User: The target is the protein-export chaperone SecB from Shewanella: MKIQIVESEVLSLNVSRIPLEQLIEEKDKFKFSFTPEFEESKTKGYYITFSARIPHRNGVVYETEYRSEFKTNDEITEEFKNSKFMFINSPAIAYPFFRAFVANMMLVSGHEPMMLPTVNFVQLFERKGNYHEEELE

The starting minibinder is: MDLDLDDDEDGLEELIAELKEYFEENGISERAFELNEEFLREFFSAGITLEGILKAADSMAKFHKAANEAKNQ

All structures and binding changes here are computed, with none measured in a lab.

In the binder's second helix, Arg31 forms a salt bridge with target Glu112, Leu35 rests on target Ala103, Asn104, Leu107 and Pro113, and Phe43 on target Pro96, Phe97 and Ala100. Does swapping arginine 31 to proline, leucine 35 to lysine and phenylalanine 43 to threonine make it stickier?

Model: No, it is predicted to be far less sticky, with no reliable bound structure. Proline may disrupt the helix, while lysine and threonine give up nonpolar surface. The starting design remains the reference.

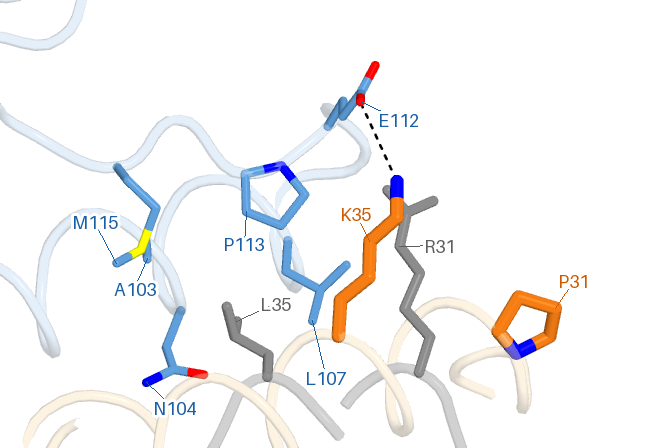
Leucine 35 to lysine and arginine 31 to proline near target Leu107, Glu112 and Pro113, with old side chains gray, new ones orange and target residues blue. Only one of the repeated predictions is pictured each time, with dashes for its possible hydrogen bonds; a bond that most other predictions lack is treated as absent in the text.

User: In the binder's third helix, Lys55 grazes target Val6 and Lys71 has no steady contact. Report the expected outcome of lysine 55 to leucine with lysine 71 to arginine.

Model: Likely comparable to the reference, which stays. Leu55 brushes target Val6 and Glu7, and Arg71 brushes Val108, probably too lightly to matter.

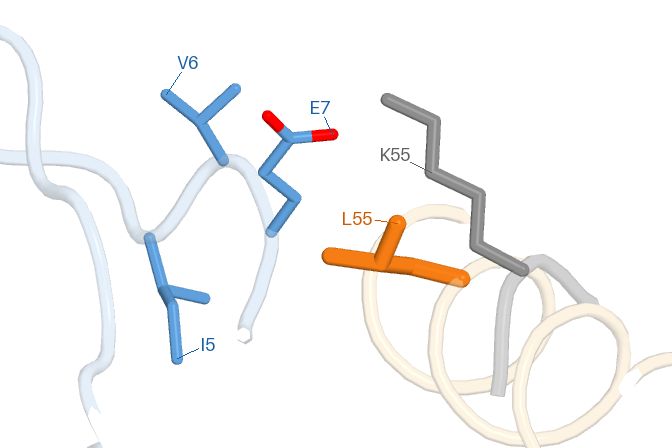
Lysine 55 to leucine beside target Ile5, Val6 and Glu7.

User: The binder's loop residue Ile48 leans on target Phe97. Is binding better after isoleucine 48 to leucine and lysine 55 to asparagine?

Model: Not better; the prediction is unchanged, and so is the reference. The similarly nonpolar leucine keeps the Phe97 contact. Asn55 loses the faint touch on target Val6, apparently at little cost.

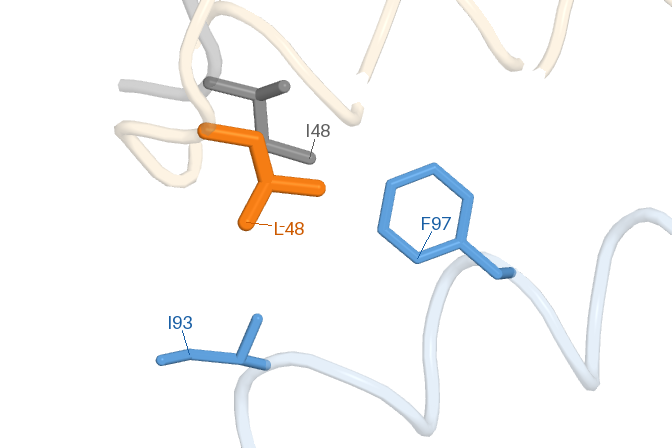
Isoleucine 48 to leucine beside target Ile93 and Phe97.

User: Back at the binder's salt bridge and the leucine one turn along, do arginine 31 to glutamine and leucine 35 to tyrosine weaken or strengthen the grip?

Model: They weaken the predicted grip, so neither is kept. Uncharged Gln31 loses target Glu112. Tyr35 holds Leu107 and Pro113 but loses Ala103 and Asn104, perhaps because its ring fits poorly. Binder His64 picks up Leu107, evidently without making up the difference.

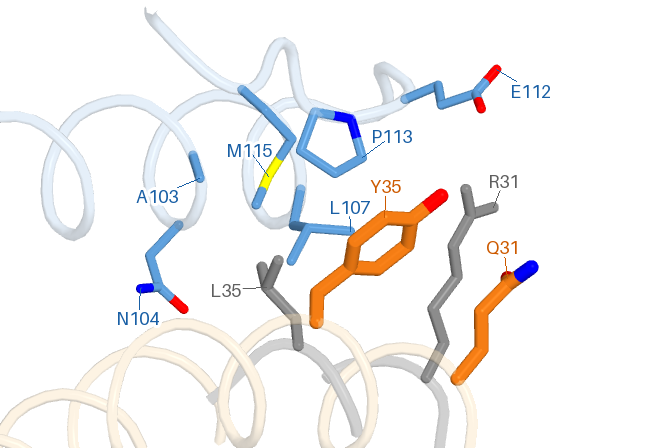
Leucine 35 to tyrosine and arginine 31 to glutamine near target Ala103, Asn104, Leu107 and Glu112.

User: In the third helix, binder Gly52 skims target Phe97 and Ser59 has no steady partner. Do glycine 52 to aspartate and serine 59 to glutamine make it stickier?

Model: No, far less sticky in the model, which finds no convincing placement. A negative charge beside the nonpolar Phe97 ring could be costly, though this step cannot separate the swaps. Both are dropped.

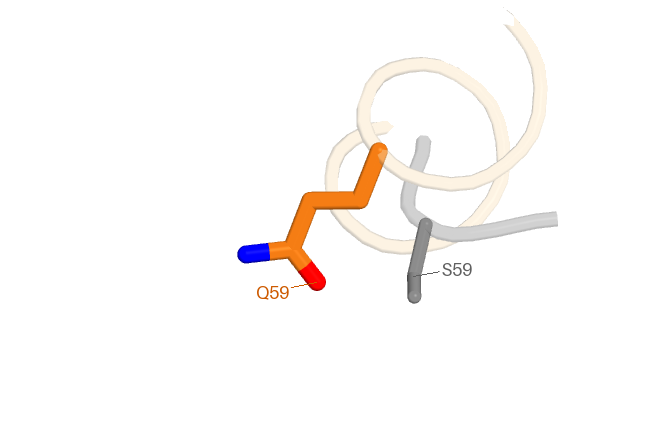
Serine 59 to glutamine, laid onto the earlier design's pose.

User: Along that helix, binder Phe63 sits against target Asn104, Met105 and Val108, while Glu69 has no lasting contact. Report the expected outcome of glycine 52 to asparagine, phenylalanine 63 to isoleucine and glutamate 69 to aspartate.

Model: Likely improved, and this becomes the reference. Asn52 lightly touches target Ile5 and Phe97, Ile63 keeps Met105 and Val108, and Asp69 makes no steady contact. Binder His64 gains Leu107. The smaller isoleucine may let the helix settle better, but no swap is isolated.

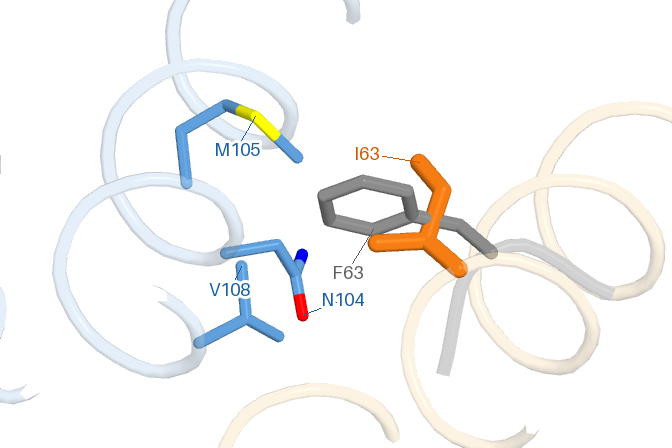
Phenylalanine 63 to isoleucine beside target Asn104, Met105 and Val108.

User: Binder Arg31 now touches target Leu107 as well as Glu112, Asn52 has its light contacts, and second-helix Phe39 covers target Arg99, Ala100, Ala103 and Met115. Is binding better after arginine 31 to tyrosine, phenylalanine 39 to leucine and asparagine 52 to leucine?

Model: No, it is predicted to be much worse, with no dependable pose, so the reference stands. Losing both a charge pair and a broad aromatic contact is a plausible cause.

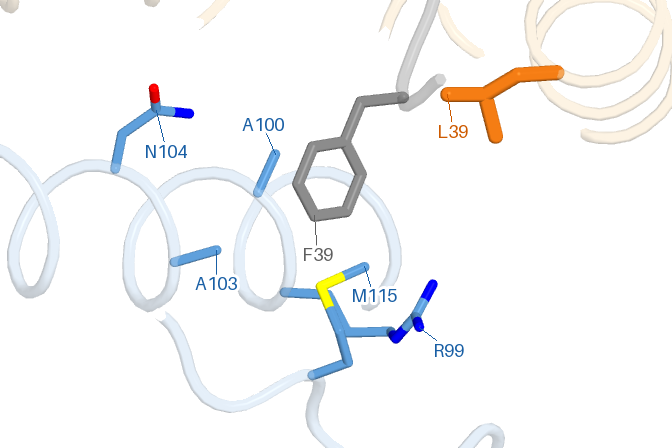
Phenylalanine 39 to leucine, laid onto the earlier pose near target Arg99, Ala100, Ala103 and Met115.

User: Binder Leu35 lies on target Ala103, Asn104 and Pro113, and Lys55 still grazes Val6. Do leucine 35 to alanine and lysine 55 to methionine weaken or strengthen the grip?

Model: They greatly weaken the computed grip, leave the pose uncertain and are discarded. Position 55 has tolerated other swaps, so suspicion falls on alanine, probably too short to fill leucine's place.

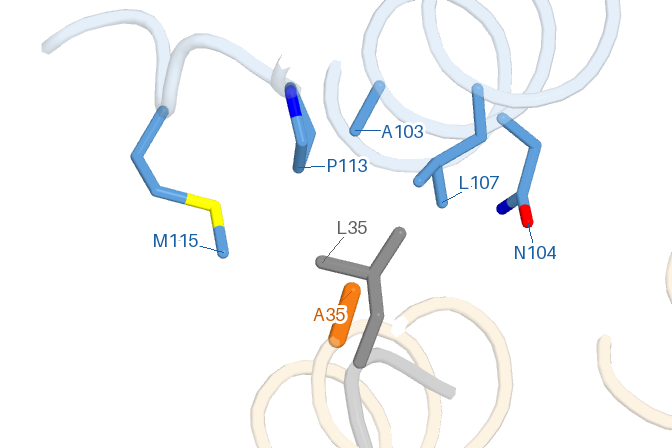
Leucine 35 to alanine near target Ala103, Asn104, Leu107 and Pro113.

User: With binder Lys55 just reaching target Val6 and Ser59 unpartnered, do lysine 55 to leucine and serine 59 to glutamine make it stickier?

Model: Yes, stickier by prediction, and both enter the reference. Leu55 packs against target Phe97. Gln59 lies against Tyr66 and hydrogen-bonds to it and to the Phe97 backbone, which serine was probably too short to do. Binder Phe43 and Ile48 leave Phe97, Ile48 meets Pro96, Ile63 meets Asn104, and Glu51 hydrogen-bonds to Gln4. Glutamine's presence here also points to Asp52 as the earlier problem, although the background differs.

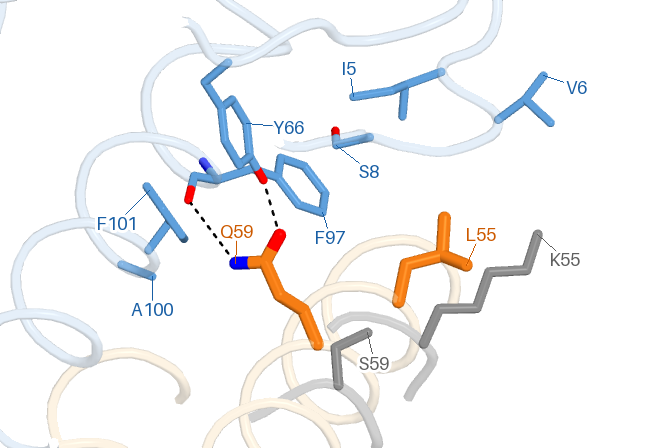
Serine 59 to glutamine and lysine 55 to leucine near target Val6, Tyr66 and Phe97.

User: Binder Phe43 and Ile48 both rest on target Pro96, and third-helix Ala67 on Val108. Report the expected outcome of phenylalanine 43 to alanine, isoleucine 48 to aspartate and alanine 67 to tyrosine.

Model: Likely severely impaired relative to the reference, which stays. No trustworthy complex emerges. The first two swaps presumably strip Pro96 of nonpolar cover, and tyrosine may crowd Val108.

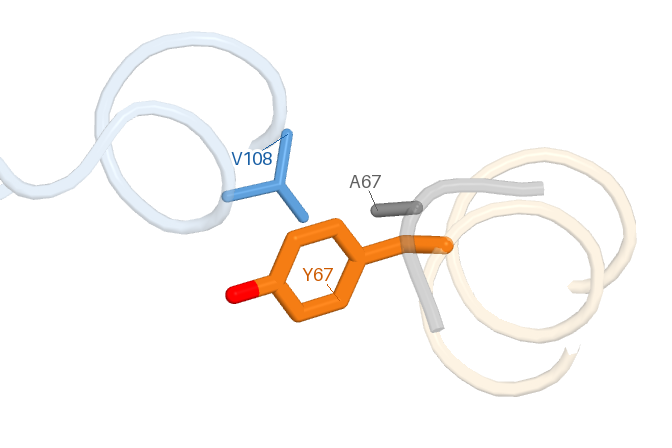
Alanine 67 to tyrosine beside target Val108.

User: Binder Asn52 now packs against target Phe97, and Ile63 against Asn104, Met105 and Val108. Is binding better after asparagine 52 to aspartate and isoleucine 63 to arginine?

Model: No, far worse in the prediction, without a settled pose, and neither is kept. Both put charge against largely nonpolar surface, where shedding water is probably expensive.

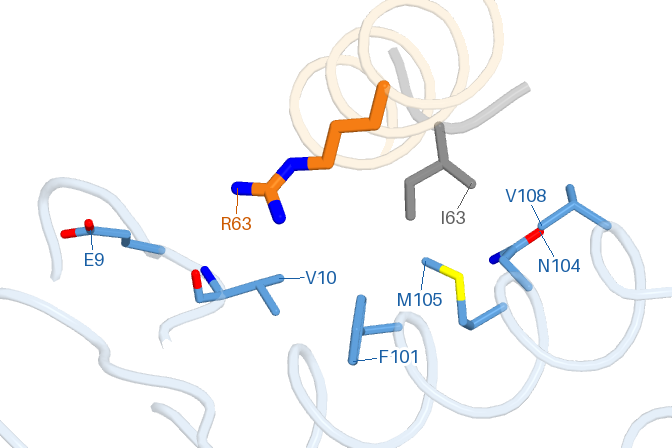
Isoleucine 63 to arginine, laid onto the earlier pose near target Phe101, Asn104, Met105 and Val108.

User: Binder Leu35 contacts target Ala103, Asn104, Leu107 and Pro113, while third-helix Met60 brushes Ala100 and Asn104. Do leucine 35 to alanine and methionine 60 to histidine weaken or strengthen the grip?

Model: They sharply weaken the modelled grip, with no credible docking, so the reference holds. Ala35 again accompanies a large loss, suggesting that leucine's bulk matters, though histidine may contribute.

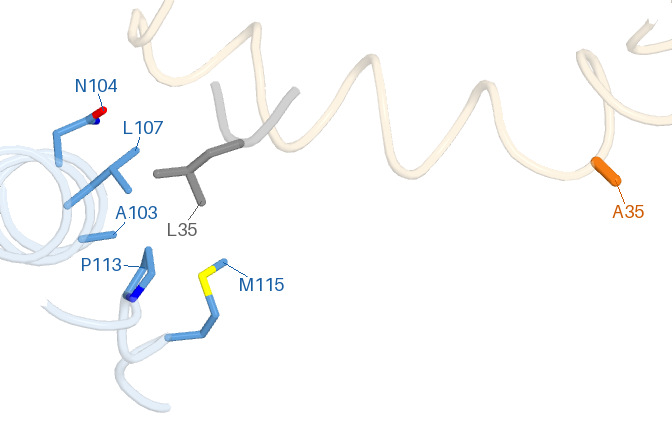
Leucine 35 to alanine, laid onto the earlier pose near target Ala103, Leu107 and Pro113.

User: Binder Ile48 sits on target Pro96, and third-helix Lys62 has no steady contact. Do isoleucine 48 to methionine and lysine 62 to arginine make it stickier?

Model: Yes, much stickier as computed, giving a new reference. Met48 keeps Pro96, Arg62 finds no steady partner, and binder Asn52 replaces Glu51 in hydrogen-bonding to target Gln4. Flexible methionine may fit more comfortably, but the contacts don't explain so large a gain.

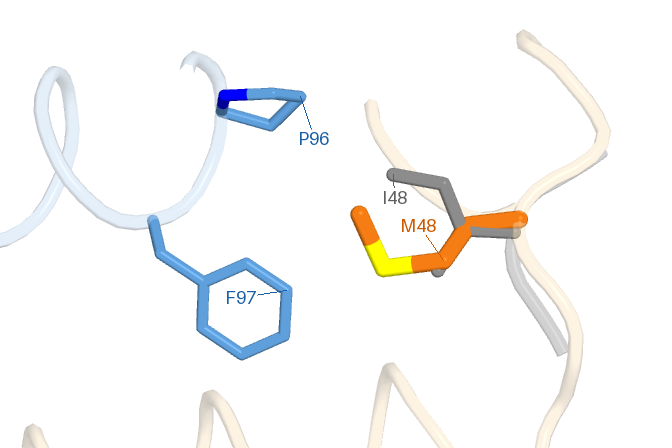
Isoleucine 48 to methionine beside target Pro96 and Phe97.

User: Binder Asn52 has that Gln4 bond, and Leu55 touches target Ile5 and Phe97. Report the expected outcome of asparagine 52 to tryptophan with leucine 55 to valine.

Model: Likely impaired relative to the reference, so both are dropped. Trp52 spreads over target Gln4, Ile5 and Ile93, while the hydrogen bond reverts to binder Glu51. Val55 keeps only Phe97. Binder Met48 gains Phe97 and Arg31 gains Leu107, but the extra packing seemingly cannot offset the lost asparagine bond or valine's shorter reach.

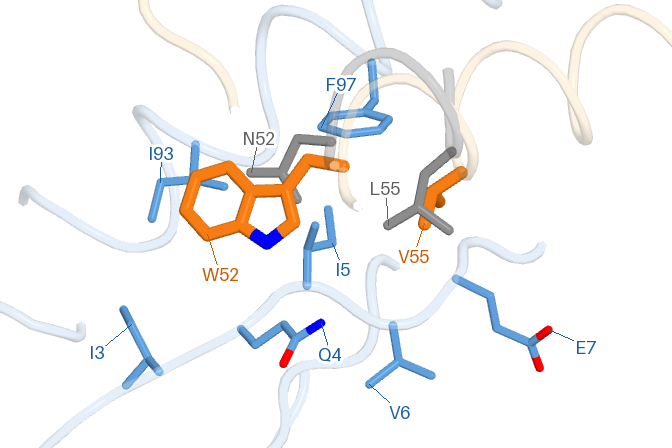
Asparagine 52 to tryptophan and leucine 55 to valine near target Gln4, Ile5, Ile93 and Phe97.

User: Binder Leu3, in the opening loop, has no steady target contact, and third-helix Glu51 grazes target Gln4. Is binding better after leucine 3 to proline and glutamate 51 to lysine?

Model: Not better; the prediction and the reference are unchanged. Pro3 makes no steady contact, and Lys51 lies against Gln4. This neutral partner seems to accept either charge.

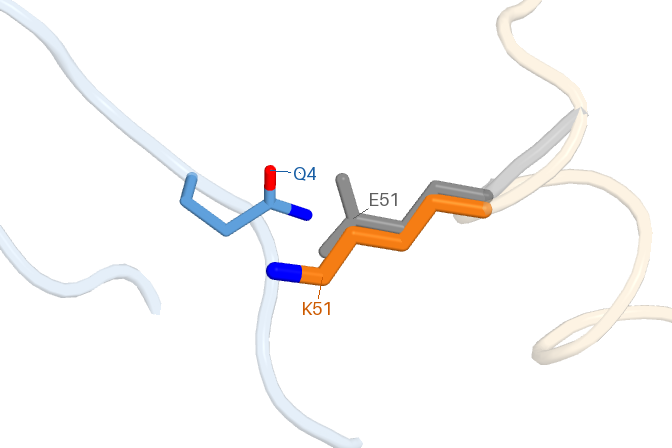
Glutamate 51 to lysine beside target Gln4.

User: Binder Phe39 covers target Arg99, Ala100, Ala103 and Met115, and Phe43 covers Pro96. Do phenylalanine 39 to leucine and phenylalanine 43 to leucine weaken or strengthen the grip?

Model: They greatly weaken the predicted grip and are not kept. Leu39 retains only Ala100 and Met115, and Leu43 hardly reaches Pro96. Binder Leu35 gains Leu107, and the Gln4 bond passes from Asn52 to Glu51. Leucine apparently cannot cover what the rings do.

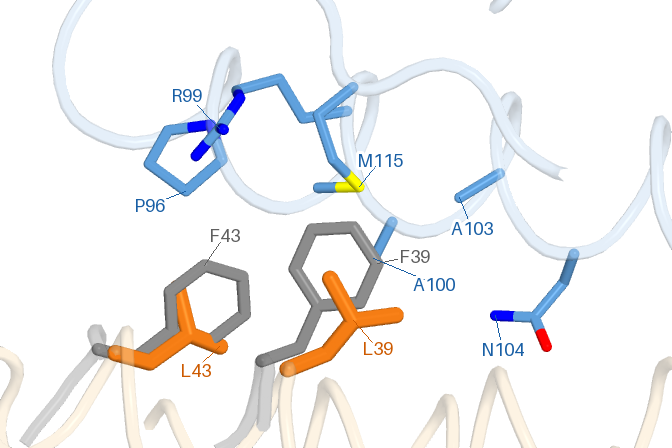
Phenylalanine 39 to leucine and phenylalanine 43 to leucine near target Pro96, Arg99, Ala100, Ala103 and Met115.

User: Which design is best overall, and what does this target want?

Model: The best carries Met48, Asn52, Leu55, Gln59, Arg62, Ile63 and Asp69, and is predicted to bind far better than the start: MDLDLDDDEDGLEELIAELKEYFEENGISERAFELNEEFLREFFSAGMTLENILLAADQMARIHKAANDAKNQ

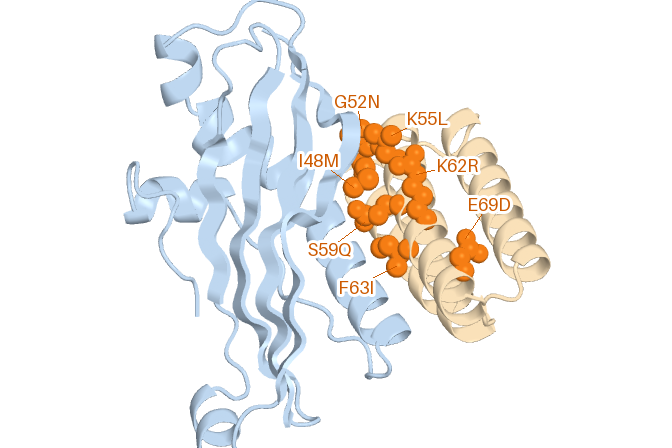
The whole final complex, target pale blue and binder pale orange, with side chains that differ from the start as orange spheres.

The predictions favor nonpolar cover along the target surface from Pro96 to Val108. In the binder's second helix, that means leucine at 35 on Ala103 and Pro113, and aromatic rings at 39 over Ala100 and Met115 and at 43 on Pro96. Binder Met48 also covers Pro96, Leu55 and Ala56 meet Phe97, Ile63 meets Phe101 and Met105, and small Ala67 meets Val108.

They also favor polar partners around that core. Binder Arg31 and Glu42 form salt bridges with target Glu112 and Arg99. Binder Asn36 and His64 hydrogen-bond to target Asn104, Asn52 to Gln4, and Gln59 to Tyr66 and the Phe97 backbone.

The predictions argue against shrinking binder positions 35, 39 or 43, removing Arg31, placing charge at 35, 48, 52 or 63, and adding large rings at 35, 52 or 67. Because the swaps come in groups, each single-position preference remains an inference.